Interviewer: The target is a DUF3887 domain-containing protein from Aquimarina: MKHTLILLFSTVLSMTITAQEADAYKKVTTSFTEHFNQQDAAAIFELYTPETQNDITKEGVAAFVKGCYSQFGKLTQTEFQNTSGKVHTYTATFEKASLSMELLLDDQDKIISIQFDQL

The starting design is a 90-residue minibinder: SQAEAELALAEEVQQEIRALKAEMRELLEGDNEEEYKRGKRAIREQAEALADEIEEAIEEVEDEDAKQSLEVSLLQLNNFILELGNEENQ

Structure prediction before any mutation:
Amino acid sequence: MKHTLILLFSTVLSMTITAQEADAYKKVTTSFTEHFNQQDAAAIFELYTPETQNDITKEGVAAFVKGCYSQFGKLTQTEFQNTSGKVHTYTATFEKASLSMELLLDDQDKIISIQFDQL
Amino acid sequence: SQAEAELALAEEVQQEIRALKAEMRELLEGDNEEEYKRGKRAIREQAEALADEIEEAIEEVEDEDAKQSLEVSLLQLNNFILELGNEENQ
């Protein structure tokens, strides 16, 4: 009897605990949105880790931002959906499309990876 | 129909992108630096070739839903290529 109540109580607690958006991730998605909408690829480049900055180019970031903005318009909203480990998943709503956006930051709140998928 | 063929092409492209991402994940799990460098380069070359094919397909496809899917695919793939980084730094 008492063990059954403990199990039910633990199950209820587990089901009420949901993924929460970390403050650092919210700050980075806000910065990314502002820079993207200004087409400020240099500012977006600076959001990446130093290691990634050594591997990618400012020109590559600029080409991506220009292409994405030209095709889908402004990024109007990022809605937090869930986490898996440290990866945060968002719905990124552009003027002309909505995409899934997966974000991973390092311990310095720099972007390790930001990837887009179809919803 | 033409629309059905174009939508099937768009879906096939999505499956190819998923496969490239899965191959990259497998490389990240490995321990051999030479295999990692060669595998990453091969994945990048395949991704770049696929991007060229998608750009050409976007110009030819008439169905608007298929065209939109291909445009999203091109964005995904260009983002993936960007994060693979420069061959010189690999």
């Amino acid at each position: 009897m008492k063990h059954t109540l403990i199990l039910l109580f633990s199950t209820v607690l587990s089901m009420t605990i949901t993924a929460q958006e970390a403050d650092a991730y919210k700050k980075v998605t806000t910065s990314f949105t502002e820079h993207f909408n200004q087409q400020d690829a240099a500012a977006i480049f600076e959001l990446y880790t130093p290691e990634t900055q050594n591997d990618i180019t400012k020109e590559g970031v600029a080409a991506f931002v220009k292409g994405c903005y030209s095709q889908f318009g402004k990024l109007t909203q990022t809605e937090f959906q869930n986490t898996s480990g440290k990866v945060h998943t968002y719905t990124a709503t552009f003027e002309k499309a909505s995409l899934s956006m997966e974000l991973l930051l390092d311990d310095q709140d720099k972007i390790i990876s930001i990837q887009f998928d179809q919803l | 129909s033409q629309a059905e063929a174009e939508l099937a092409l768009a879906e096939e492209v999505q499956q190819e992108i998923r496969a490239l991402k899965a191959e990259m994940r497998e490389l990240l799990e490995g321990d051999n630096e030479e295999e990692y460098k060669r595998g990453k380069r091969a994945i990048r070359e395949q991704a770049e070739a696929l991007a060229d094919e998608i750009e050409e397909a976007i110009e030819e496809v008439e169905d608007e839903d298929a065209k939109q899917s291909l445009e999203v695919s091109l964005l995904q793939l260009n983002n993936f290529i960007l994060e693979l980084g420069n061959e010189e730094n690999q």

How does it sit?

Designer: All structures and binding effects here are computed predictions, not measurements. The binder's third helix lies between the target's helices and strands. Its Val72, Leu75 and Leu82 cover a largely hydrophobic surface including target Ile56, Phe64, Phe72 and Phe116. Binder Asn79 and Glu83 hydrogen-bond to the target strand around Ile114, while Lys21, on the first helix, pairs with target Asp117.

Interviewer: What does the binder swap Asn79→Leu do?

Designer: Computed binding goes up, making this the reference, the best design so far. This third-helix position loses hydrogen bonds to target Ile114 and Gln115 but keeps Phe64 and gains Phe116. Leucine probably suits those aromatic neighbours.

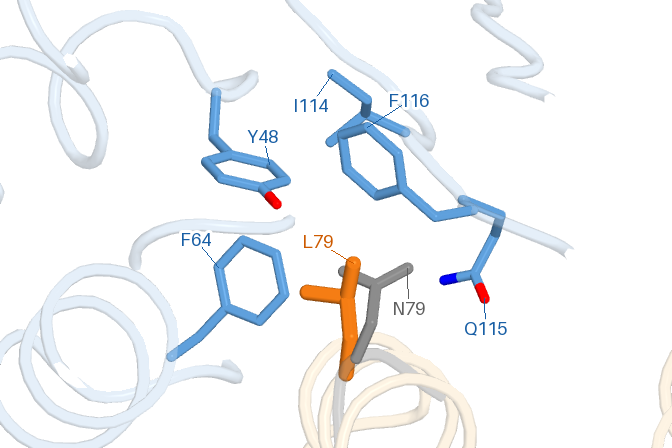
Asn79→Leu near target Phe64, Ile114 and Phe116, with the old side chain gray, the new one orange and target residues blue. In every panel, a dashed line is a polar contact in that particular model; the discussion ignores those that don't recur across predictions.

Interviewer: And Leu28→Arg, on the first helix?

Designer: The modelled interaction is essentially unchanged, so the reference stays. Neither side chain makes steady contact with the target.

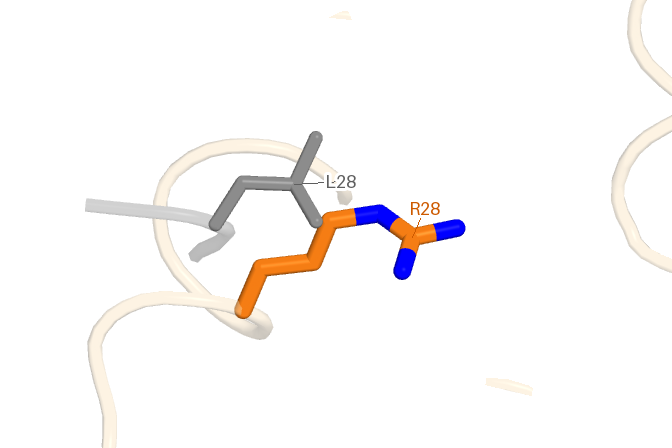
Leu28→Arg, with no target residue close enough to draw.

Interviewer: What about Leu28→Arg together with Lys40→Arg and Leu79→His?

Designer: That design is superior by the score, and all three swaps carry forward. Arg40, on the second helix, gains a salt bridge to target Asp55, and Arg28 grazes target Ile112. His79 gives up target Phe116 but combines packing on Phe64 with a hydrogen bond to the Ile114 backbone. No single swap can take the credit.

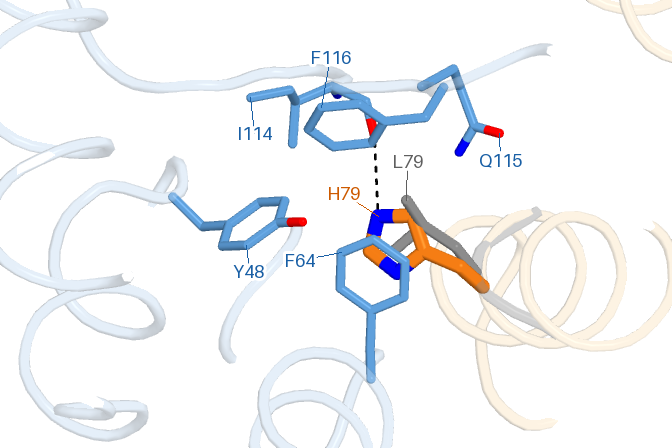
Leu79→His beside target Phe64, Ile114 and Phe116.

Interviewer: How does Leu82→Ile fare, on the third helix?

Designer: Computed binding drops sharply, and the swap is discarded. Leucine rests against target Ile56, Gly60 and Val61, whereas the isoleucine design has no reliable placement. Branching next to the backbone may fit this spot poorly.

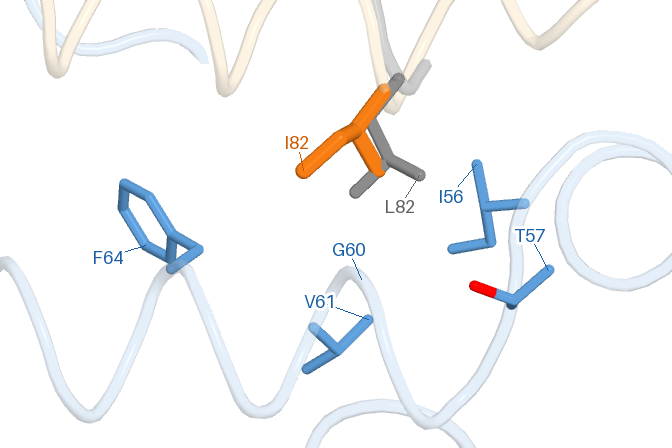
Leu82→Ile near target Ile56, Gly60 and Val61.

Interviewer: And Arg25→Lys, on the first helix?

Designer: The modelled interaction gets much weaker, so arginine stays. The salt bridge to target Glu102 disappears and the binder shifts. Lysine keeps the charge, which suggests that arginine's reach or forked tip matters.

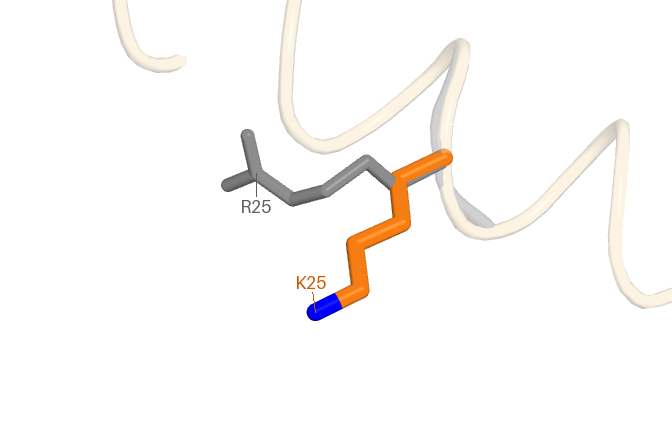
Arg25→Lys, with the old binder laid onto the new pose and no target residue close enough to draw.

Interviewer: What happens with Ser69→Ala, early in the third helix?

Designer: It is far inferior by the score and is dropped. Serine hydrogen-bonds to target Gln118 through both side chain and backbone, while alanine only brushes it. The hydroxyl may help anchor this end.

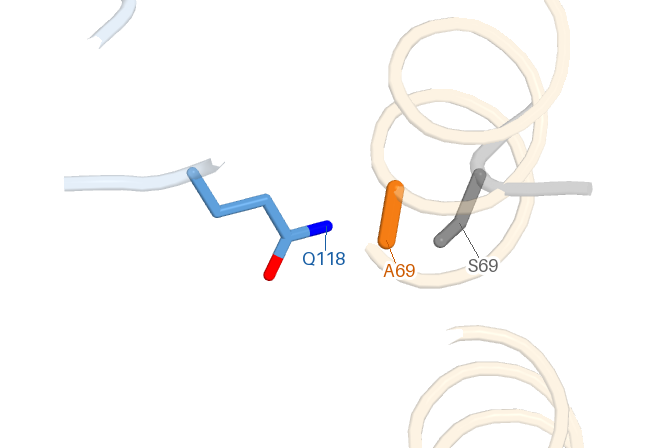
Ser69→Ala beside target Gln118.

Interviewer: And Lys21→Leu?

Designer: Computed binding falls steeply, so lysine remains. It hydrogen-bonds to target Gln115 and the Phe116 backbone, besides pairing with Asp117. Leucine's side chain can do none of that, and no dependable pose emerges.

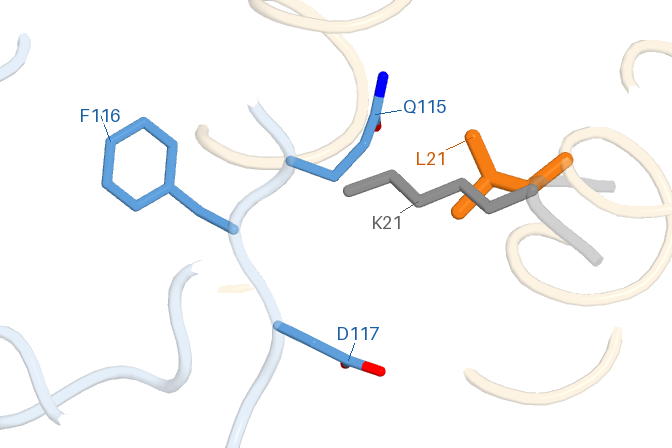
Lys21→Leu near target Gln115, Phe116 and Asp117.

Interviewer: What about Phe80→Tyr, on the third helix?

Designer: The reference holds, as the modelled interaction is much weaker. Phenylalanine lies against target Gln115; tyrosine loses that contact and the binder moves. Perhaps the added hydroxyl is hard to accommodate.

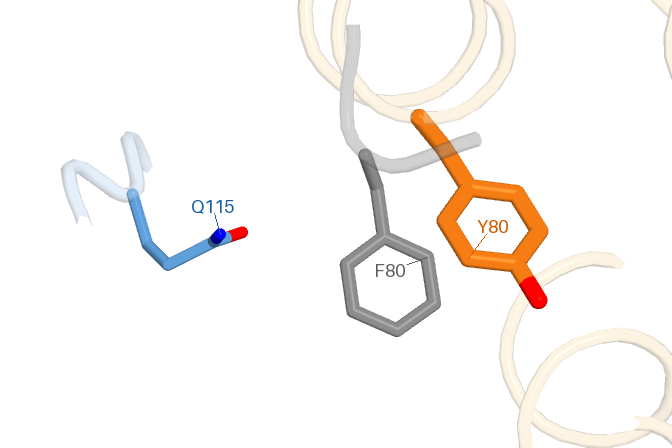
Phe80→Tyr beside target Gln115.

Interviewer: Back at position 69, what does Ser69→Asp do?

Designer: Computed binding goes far down, and serine is kept. Its hydrogen bonds to target Gln118 give way to an uncertain pose. Like alanine, aspartate lacks a hydroxyl donor, which could explain both results.

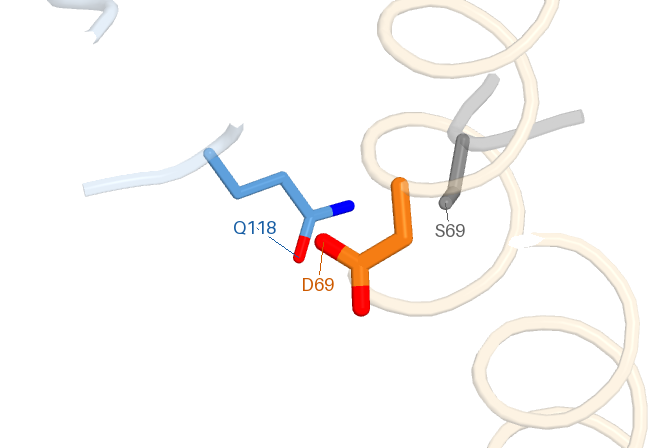
Ser69→Asp beside target Gln118.

Interviewer: And Leu75→Asp, Phe80→Trp and Leu82→Lys together?

Designer: They are far inferior by the score, so none stays. The leucines cover target Phe64, Cys68, Ile56 and Val61, and Phe80 meets Gln115; the new design has no trustworthy pose. Burying charges there is plausibly costly, though tryptophan's bulk may contribute.

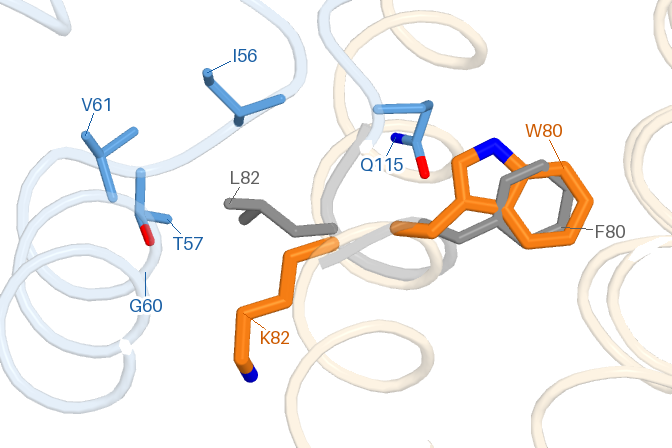
Leu82→Lys and Phe80→Trp, laid onto the earlier pose, near target Ile56, Val61 and Gln115.

Interviewer: How about His79→Ser?

Designer: The modelled interaction weakens greatly, leaving histidine in place. Serine still touches target Phe64, but the hydrogen bond to Ile114 is replaced by one from the binder's backbone to Gln115. It probably fills less of the space than leucine or histidine.

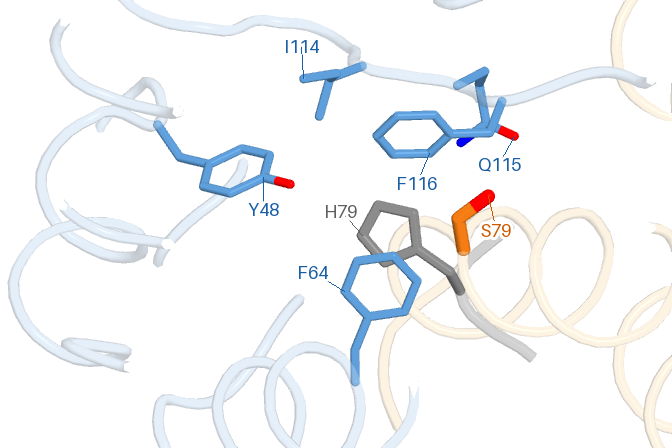
His79→Ser near target Phe64, Ile114 and Gln115.

Interviewer: And Arg28→Thr?

Designer: Computed binding goes down heavily, so the swap is rejected. A faint contact around target Ile112 vanishes, as does binder Arg25's salt bridge. Leucine matched arginine earlier without steady contact, so position 28's own contacts hardly explain this. Threonine may suit the helix less well.

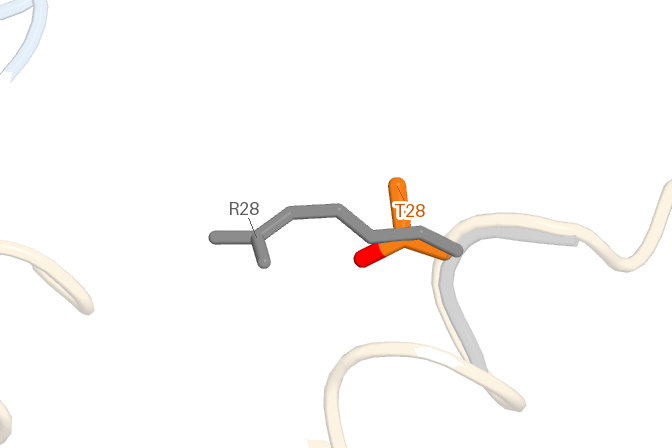
Arg28→Thr, with the old binder laid onto the new pose and no target residue close enough to draw.

Interviewer: What about Ile17→Val, Lys21→Gln and Phe80→Leu?

Designer: That design is inferior by the score and is set aside. Position 17 loses a light touch on target Asp117, and position 80 leaves target Gln115. Gln21 only grazes Gln115, without lysine's salt bridge. The binder shifts and its Arg18 pairs with Asp117 instead, perhaps partly compensating.

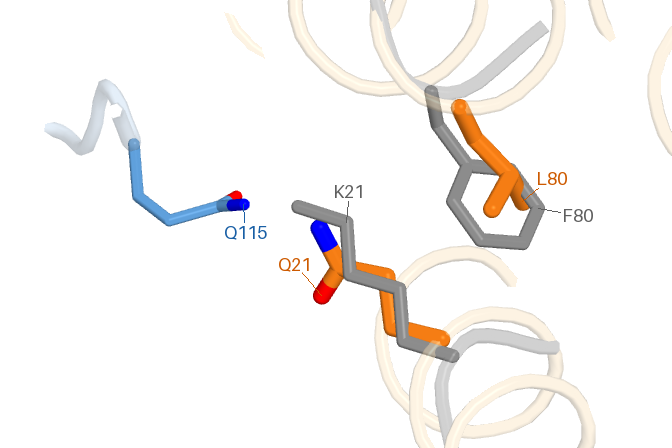
Lys21→Gln and Phe80→Leu near target Gln115, with the old binder laid onto the new pose.

Interviewer: And Arg18→Asp, on the first helix?

Designer: The modelled interaction becomes far weaker, and arginine is retained. Its hydrogen bond to the target's Gln118 backbone goes, and aspartate finds no steady partner. Negative charge may also be unwelcome near target Asp117.

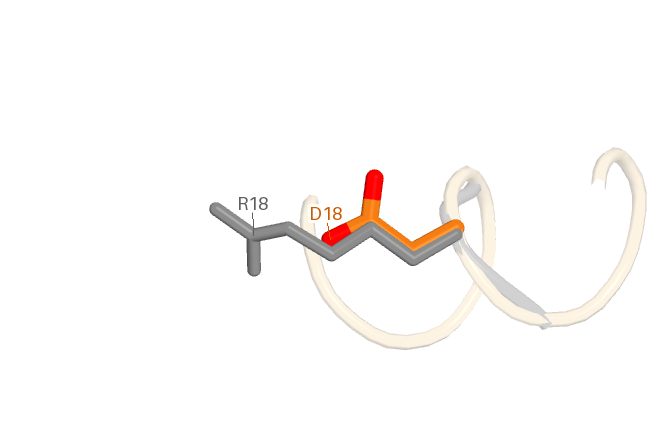
Arg18→Asp, with the old binder laid onto the new pose and no target residue close enough to draw.

Interviewer: What does Gln76→Leu do, midway along the third helix?

Designer: Computed binding rises substantially, and this becomes the reference. Leucine gives up a hydrogen bond to the target's Phe116 backbone, keeps the packing on Phe116 and Asp117, and adds Leu99. Covering that hydrophobic patch seems worth more than the bond.

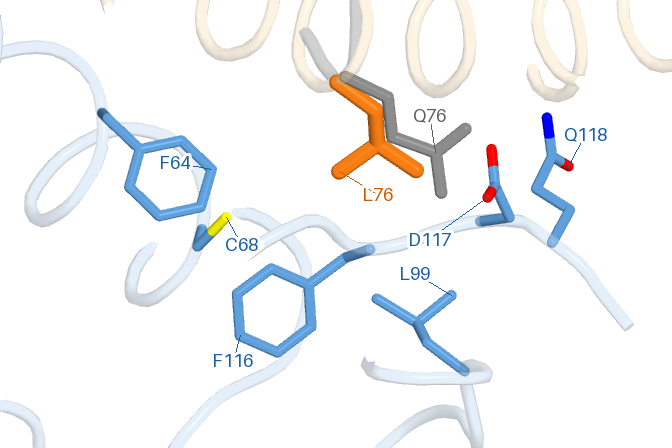
Gln76→Leu near target Leu99, Phe116 and Asp117.

Interviewer: And Ser73→Asn, Leu82→His and Asn89→Glu?

Designer: Computed binding holds about level, so the reference stands. Asn73 preserves serine's hydrogen bond to target Gln118. His82 keeps target Ile56 and Gly60, trading Val61 for packing and a hydrogen bond at Thr57. The binder's tail, at positions 86 and 89, loses hold of target Asp55. Gains and losses may cancel.

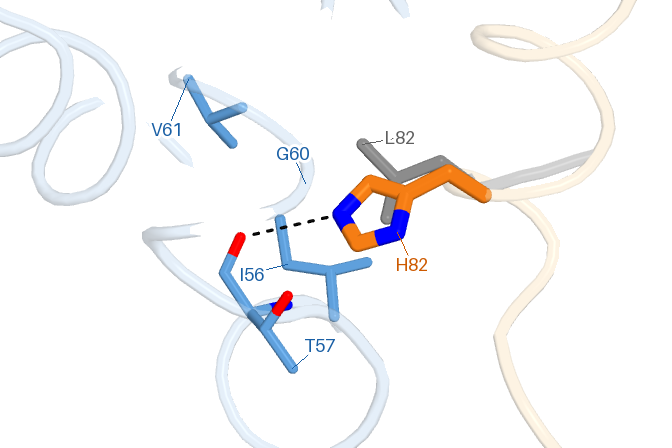
Leu82→His beside target Ile56, Thr57, Gly60 and Val61.

Interviewer: How do Arg40→Gln, Gln68→Glu and Glu83→Lys fare?

Designer: The modelled interaction gets much weaker, and none carries forward. Position 40 loses its salt bridge to target Asp55, while position 68 skims target Gln71 either way. Lys83 loses glutamate's hydrogen bonds to target Tyr48, Ser113, Ile114 and Gln115. Either loss could be responsible.

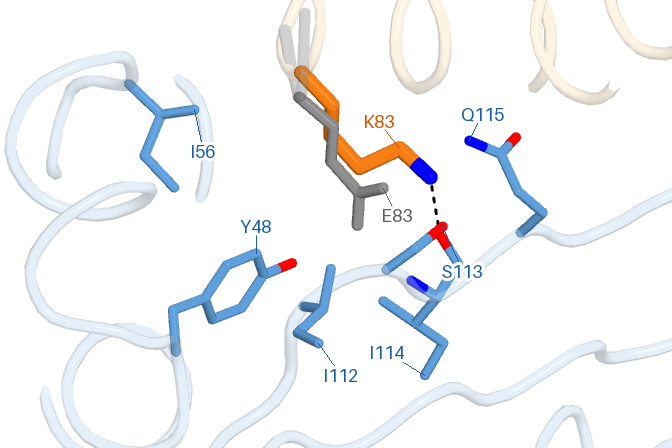
Glu83→Lys near target Tyr48, Ser113, Ile114 and Gln115.

Interviewer: And Arg18→Tyr, Leu82→Val and Glu83→Leu?

Designer: By the score they are inferior, so the reference remains. Tyr18 loses arginine's contacts with target Asp117 and Gln118. The shorter Val82 reaches only target Gly60, and Leu83 packs against target Tyr48 without glutamate's hydrogen bonds. Their separate effects are unresolved.

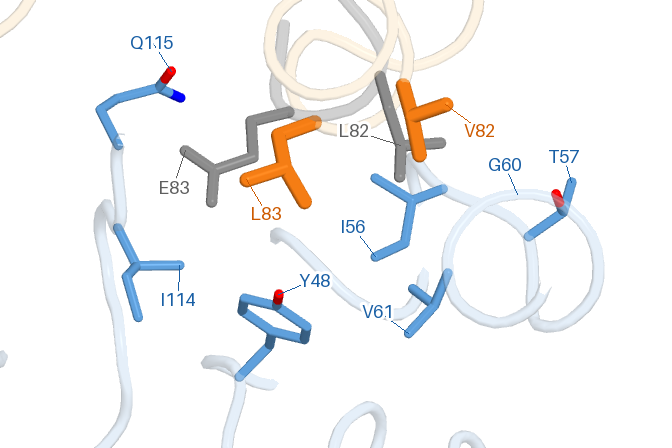
Glu83→Leu and Leu82→Val near target Tyr48, Ile56, Gly60 and Gln115.

Interviewer: Which design is best overall?

Designer: The one carrying Leu28→Arg, Lys40→Arg, Gln76→Leu and, by way of leucine, Asn79→His. Its computed binding is far above the start's, with a confidently predicted interface: SQAEAELALAEEVQQEIRALKAEMRELREGDNEEEYKRGRRAIREQAEALADEIEEAIEEVEDEDAKQSLEVSLLLLNHFILELGNEENQ

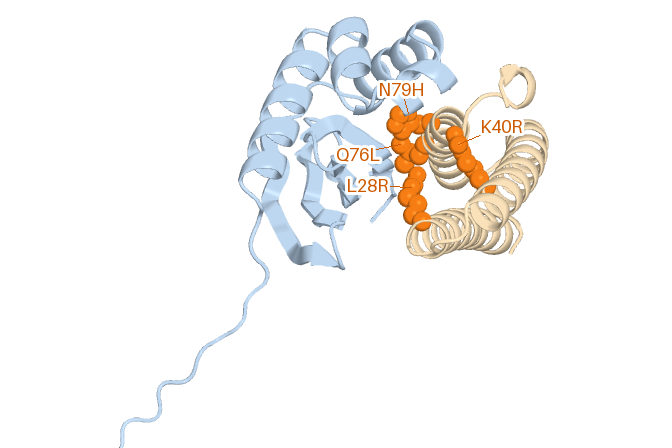
The final complex, with the target pale blue, the binder pale orange and side chains differing from the start as orange spheres.

Interviewer: What does this target want from a binder?

Designer: The predictions favor a helix with a hydrophobic middle and polar anchors. Binder Leu76 covers target Leu99 and Phe116, with Val72 and Leu75 packing alongside and Phe80 against target Gln115. His79 offers both bulk against target Phe64 and a hydrogen bond to Ile114. Position 82 suits leucine, with histidine tolerated in one combination. Binder Ser69 holds target Gln118, and Glu83 bonds around target Tyr48 and Ser113.

On the flanks, they favor long, positive side chains: binder Arg18 and Lys21 near target Asp117, Arg25 at Glu102 and probably Arg40 at Asp55. Position 28 accepts arginine or, in an earlier design, leucine.

They disfavor losing those anchors, shrinking position 79 to serine, putting threonine at 28 and probably burying charge at 75 or 82. Even conservative swaps need caution, since Leu82→Ile, Arg25→Lys and Phe80→Tyr each sharply lower computed binding.